# Reading an antibody interface with an ArsR/SmtB regulator

The target is a metalloregulator ArsR/SmtB family transcription factor from Gammaproteobacteria: MSPLTFYKSLADETRLLSLLLIATEQELCVCELMQALDESQPKISRHLAQLRKAGLLQDRRQGQWVFYRISQSLPQWMQQVLLDSLHNSQTYIAHSQQRLAQMGDRPTRNGKCC

The starting binder is an antibody Fv: VH: QITLKESGPTLVKPTQTLTLTCTVSGFTLTGYSIHWIRQPPGKALEWLGVILILGTTRYNAAFMSRLTITKDNSKNQVVLTMNNMDPVDTATYYCARVPFFKWYFDYWGQGTLVTVSS VL: DIQMTQSPSSLSASVGDRVTITCKASQDIEKYLAWYQQKPGKAPKLLIYDATKLYTGVPDRFSGSGYGTDFTFTISSLQPEDIATYFCQQDYATPWTFGQGTKLEIK

The site includes the target's helical residues A23 to E25 and Q76 to Q97, strand residues such as R60, R69 and I70, and nearby loops. Numbering is sequential along each chain, and residues without a heavy-chain or light-chain label belong to the target.

All structures and outcomes here are computed, with no binding measurements behind them. Each variant is made from, and compared with, the parent: the best design so far.

## 1. What does light-chain A93D do?

The original alanine, in CDR-L3, only grazes target R60 and Q62.

Result: The variant matches the parent in silico and is not kept. Aspartate forms a salt bridge with R60 and a hydrogen bond with Q62, but the cost of shedding water may offset both.

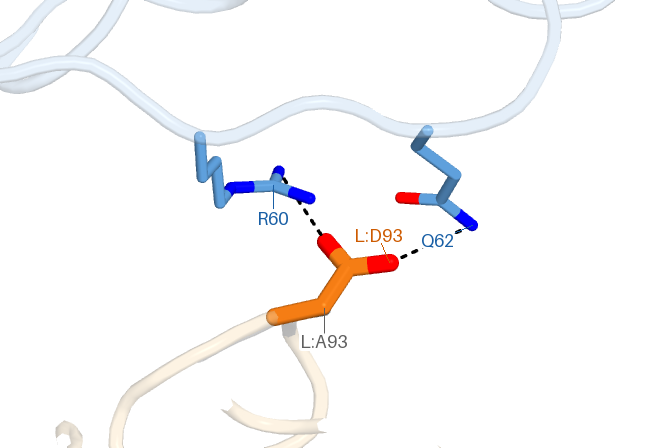
Light-chain A93D near target R60 and Q62, with the old side chain gray, the new one orange and target residues blue. The close-ups each come from a single predicted structure, whose polar contacts are dashed; only those that persist from model to model count as bonds in the text.

## 2. How does heavy-chain F101L fare?

This CDR-H3 phenylalanine rests against target Q79.

Result: Leucine outperforms phenylalanine in silico and enters the parent. It reaches A23 and I70 as well as Q79, although heavy-chain K102 and W103 lose contact with Q72. A smaller, branched side chain probably fits this partly nonpolar patch better than a flat ring.

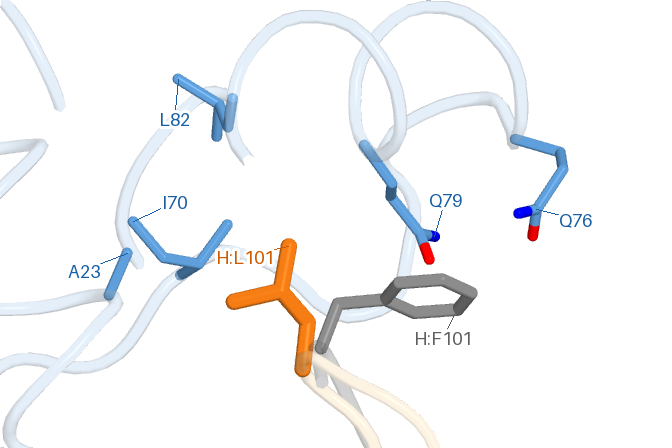
Heavy-chain F101L among target A23, I70, Q76, Q79 and L82.

## 3. What follows from heavy-chain T56S?

The threonine, in CDR-H2, makes only faint contact with target E25.

Result: This variant outperforms the parent in silico and takes its place. Serine hydrogen-bonds to E25, suggesting that removing the methyl group lets the hydroxyl approach the carboxylate.

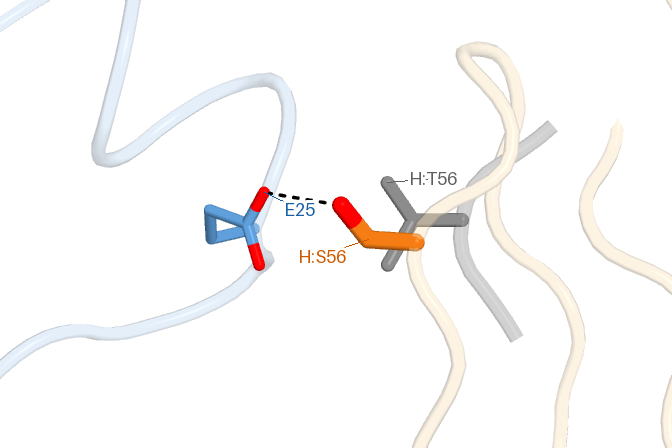
Heavy-chain T56S beside target E25.

## 4. What happens with heavy-chain T30S?

This CDR-H1 threonine lies against target H87 and hydrogen-bonds to it through its own backbone.

Result: The two designs are about level in silico, so threonine stays. Serine preserves both interactions, and the methyl group appears dispensable.

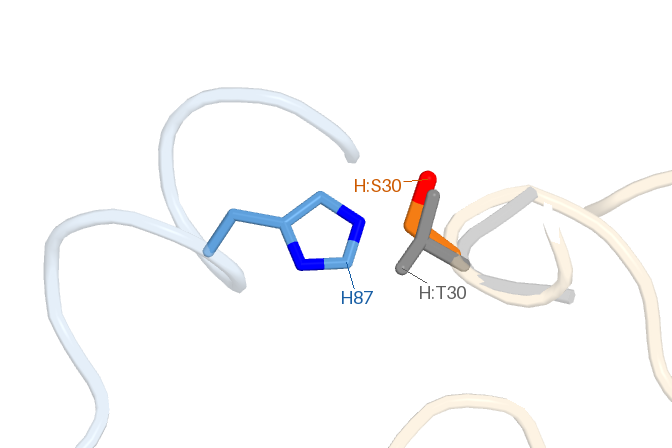
Heavy-chain T30S beside target H87.

## 5. What do heavy-chain I53H and light-chain Y32D and Y92A do together?

Heavy-chain I53, in CDR-H2, skims the target helices. Light-chain Y32, in CDR-L1, hydrogen-bonds to Q58 and touches Q72. Light-chain Y92 leans on R60, its backbone bonding to R60 and R69.

Result: The combination underperforms in silico by a wide margin and is dropped. Histidine contacts T24 and L86, aspartate pairs with R69, and alanine retains the backbone bonds. Losing the packing of both tyrosine rings is a plausible cause, though no replacement is isolated.

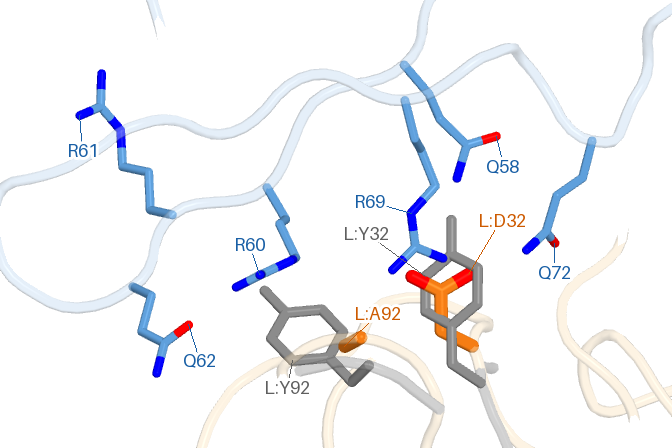
Light-chain Y92A and Y32D with target Q58, R60, R69 and Q72.

## 6. How does heavy-chain L101T compare?

The parent's leucine sits against target A23, I70 and Q79.

Result: Threonine underperforms in silico, and leucine remains. The new residue keeps I70 and hydrogen-bonds to Q79 and, through its backbone, Q72, but loses A23. These polar bonds apparently cannot make up for reduced nonpolar packing.

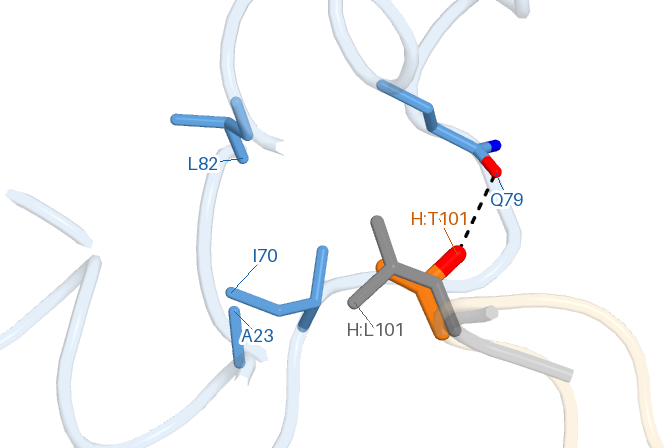
Heavy-chain L101T among target A23, I70, Q79 and L82.

## 7. What comes of heavy-chain R58Y, F100I and L101H?

Heavy-chain R58, in CDR-H2, forms a salt bridge with target E25 and bonds to its backbone. Heavy-chain F100 covers A23, L82, L83 and L86, while the neighboring leucine meets A23, I70 and Q79.

Result: In silico, the variant greatly underperforms the parent, which stands. Tyrosine hydrogen-bonds to E25 and R109 but gives up the salt bridge. Isoleucine loses L82 and L86, and histidine trades A23 for L82. Poorer hydrophobic coverage and the lost charge pair may both contribute.

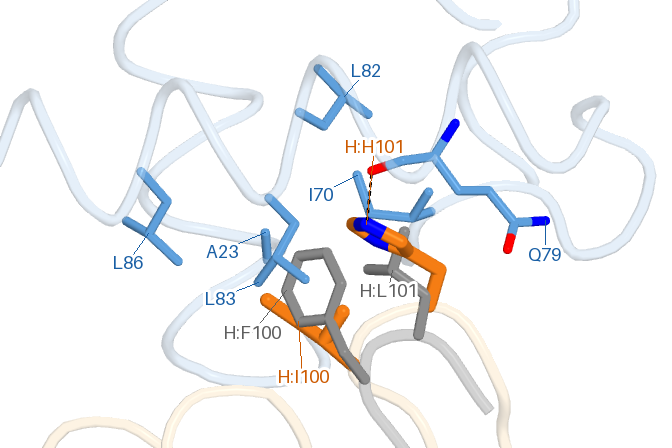
Heavy-chain L101H and F100I with target A23, I70, Q79, L82, L83 and L86.

## 8. What is the effect of light-chain K31L?

This CDR-L1 lysine scarcely reaches target Q72.

Result: Performance in silico is essentially unchanged, and the replacement is set aside. Leucine finds no lasting target contact, consistent with a peripheral position.

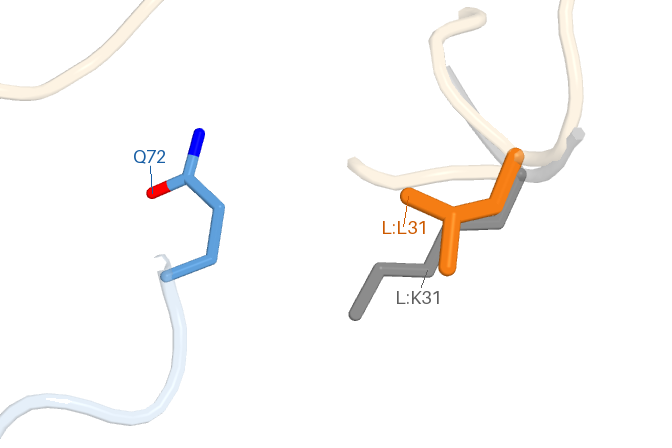
Light-chain K31L near target Q72.

## 9. What does heavy-chain L101Y do?

Tyrosine replaces the leucine that spans target A23, I70 and Q79.

Result: The variant underperforms sharply in silico, so leucine is retained. Tyrosine holds only Q79, and heavy-chain F100 loses L86. The bulky ring seems to fit poorly and disturb its neighbor.

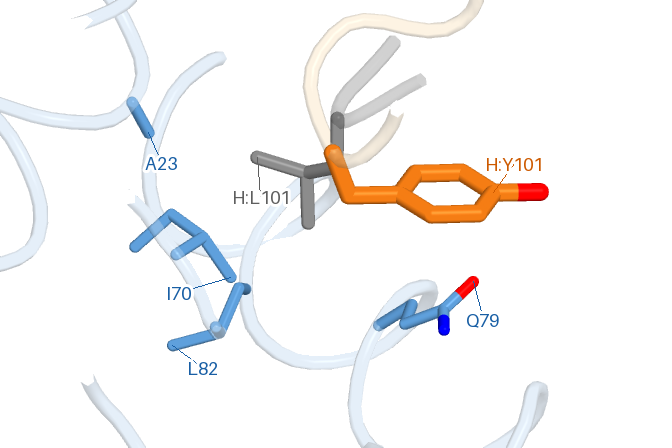
Heavy-chain L101Y among target A23, I70, Q79 and L82.

## 10. How do heavy-chain W103D and light-chain K31T and D91S fare?

Heavy-chain W103, in CDR-H3, lies across target Q26, E27 and R69. Light-chain K31 brushes Q72, and the backbone of light-chain D91 bonds to R69.

Result: Together they outperform the parent in silico, and all three carry forward. The new aspartate hydrogen-bonds to Q72, while threonine and serine only graze Q72 and R69, respectively. Heavy-chain K102 gains a bond to Q76, and light-chain Y32 settles against R69. Removing the large indole may let the loops reseat, but the credit belongs to the set.

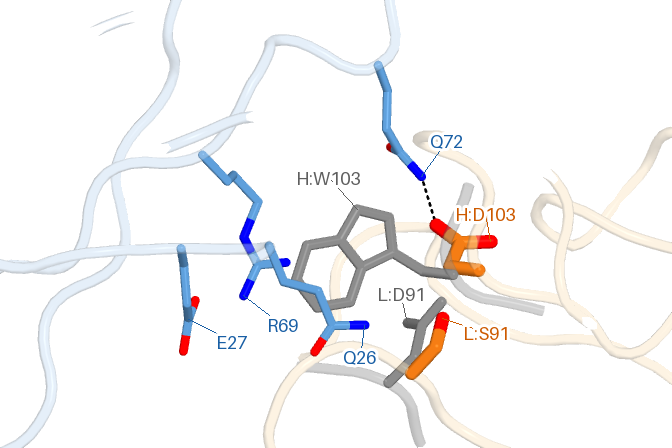
Heavy-chain W103D and light-chain D91S with target Q26, E27, R69 and Q72.

## 11. What happens with heavy-chain L101F and D103T plus light-chain Y92R?

The leucine contacts target A23, I70 and Q79, and the aspartate bonds to Q72. The tyrosine rests on R60, with a backbone bond to R69.

Result: This set underperforms heavily in silico and is discarded. Phenylalanine keeps leucine's partners and adds L82, but threonine loses the aspartate's Q72 bond, and heavy-chain K102 releases Q76 and Q79. Arginine brings positive charge close to R60 and R69. Repulsion and a disturbed CDR-H3 could both be responsible.

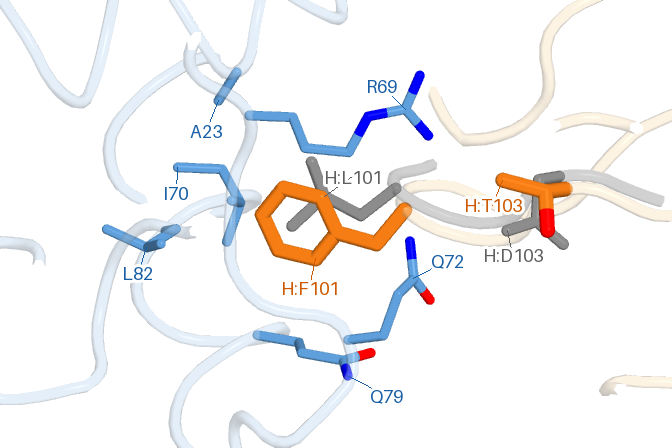
Heavy-chain L101F and D103T with target A23, R69, I70, Q72, Q79 and L82.

## 12. What follows from light-chain T31N, A93S and T94S?

Light-chain T31 lightly touches target Q72, light-chain A93 skims R60 and Q62, and light-chain T94 has no consistent target partner.

Result: The variant roughly ties in silico, leaving the parent in place. Neither serine adds a contact. Asparagine gains a hydrogen bond to Q72 as heavy-chain D103 loses its own, possibly an even exchange.

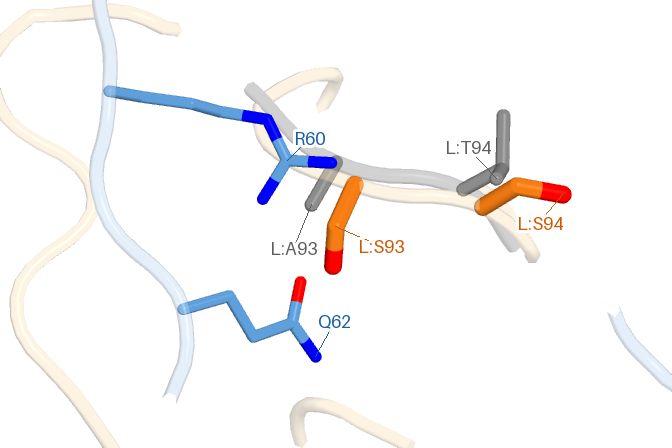
Light-chain A93S and T94S near target R60 and Q62.

## 13. How does heavy-chain S56Y compare?

The parent's serine hydrogen-bonds to target E25.

Result: Tyrosine underperforms serine in silico and is not adopted. It contacts and hydrogen-bonds to Q97 instead. Together with the threonine comparison, this suggests that the position rewards a hydroxyl placed to meet E25.

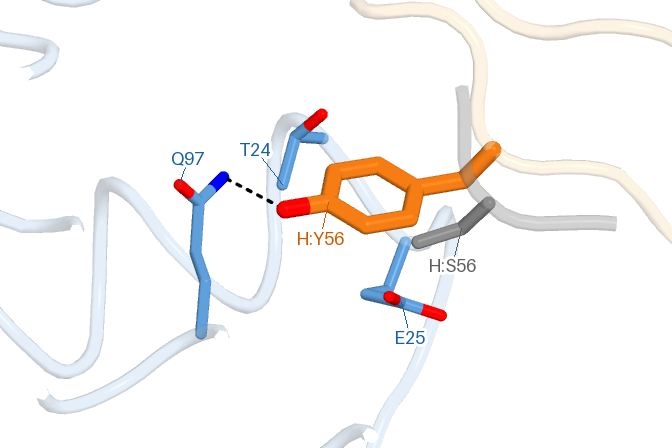
Heavy-chain S56Y with target T24, E25 and Q97.

## 14. What do heavy-chain R58K and L101E plus light-chain Y32T do?

The arginine engages target E25 at both side chain and backbone, and the leucine meets A23, I70 and Q79. The tyrosine bonds to Q58 and R69 while lying against R69 and Q72.

Result: The parent stays, as the combination underperforms in silico. Lysine keeps the salt bridge but not the backbone bond. Glutamate retains I70 and makes backbone bonds to R69 and Q72, yet loses A23 and Q79, while threonine has no stable target contact. These losses probably outweigh a new salt bridge between heavy-chain D103 and target R69, though their shares cannot be separated.

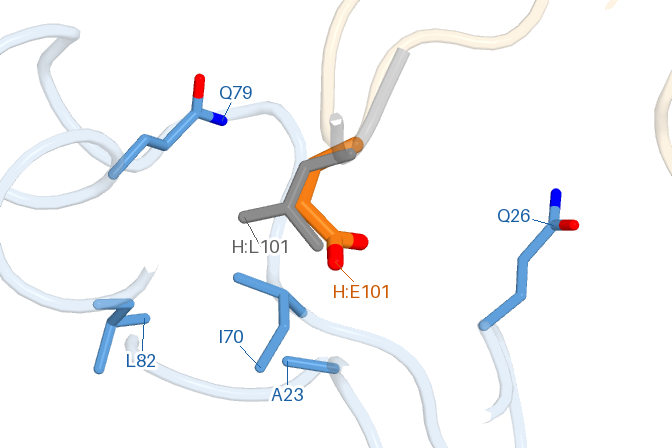
Heavy-chain L101E among target A23, Q26, I70, Q79 and L82.

## 15. What is the effect of light-chain A93T?

The alanine sits at the fringe of target R60 and Q62.

Result: Threonine performs on a par with alanine in silico and is not retained. It adds packing against R60, but, as with aspartate, extra contact here seems to matter little.

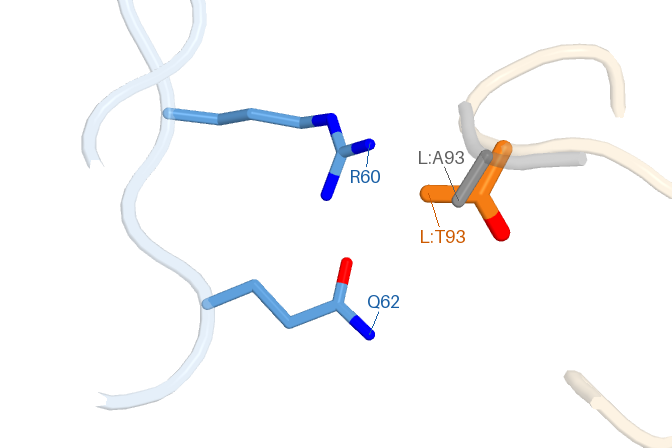
Light-chain A93T near target R60 and Q62.

## 16. How does heavy-chain L101F fare?

The starting phenylalanine returns on its own, replacing the leucine against target A23, I70 and Q79.

Result: It underperforms by a large margin in silico, and leucine stays. The ring keeps those contacts and adds L82, yet heavy-chain K102 again loses its bonds to Q76 and Q79. Accommodating the ring likely costs the loop more than the added packing returns.

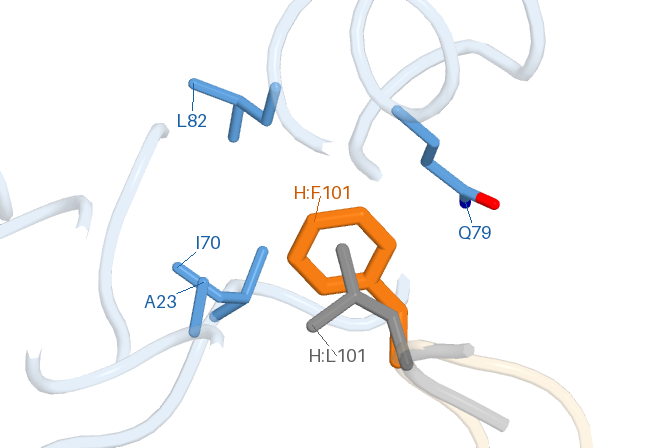
Heavy-chain L101F among target A23, I70, Q79 and L82.

## What does this target want from a binder?

The best design is variant 10, carrying heavy-chain T56S, F101L and W103D with light-chain K31T and D91S. It far outperforms the start in silico, and its interface is predicted with confidence.

Its sequence is: VH: QITLKESGPTLVKPTQTLTLTCTVSGFTLTGYSIHWIRQPPGKALEWLGVILILGSTRYNAAFMSRLTITKDNSKNQVVLTMNNMDPVDTATYYCARVPFLKDYFDYWGQGTLVTVSS VL: DIQMTQSPSSLSASVGDRVTITCKASQDIETYLAWYQQKPGKAPKLLIYDATKLYTGVPDRFSGSGYGTDFTFTISSLQPEDIATYFCQQSYATPWTFGQGTKLEIK

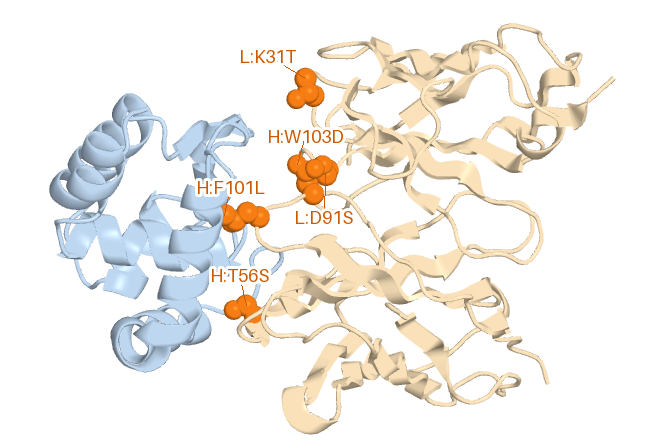
The final complex, with the target pale blue, the binder pale orange and side chains that differ from the start as orange spheres.

The predictions favor a hydrophobic CDR-H3 center, with heavy-chain F100 against target A23, L82, L83 and L86, and heavy-chain L101 against A23, I70 and Q79. The preference for medium-sized, aliphatic leucine is the best supported, since phenylalanine, tyrosine and threonine each underperform it as single replacements.

Around that center, they favor well-placed polar groups: small heavy-chain S56 and positive heavy-chain R58 at target E25, heavy-chain K102 at Q76 and Q79, and heavy-chain D103 at Q72. Aromatic light-chain Y32 and Y92 cover target R69 and R60. Among these, only the serine is tested alone, so the others are less certain.

The predictions argue against rings or polar side chains at heavy-chain 101, bulk at heavy-chain 56 and, more tentatively, removing the light-chain tyrosines or adding positive charge beside the target's arginines. Heavy-chain 30 and light-chain 31, 93 and 94 tolerate the replacements tried, but added contacts at these edges bring no clear predicted gain.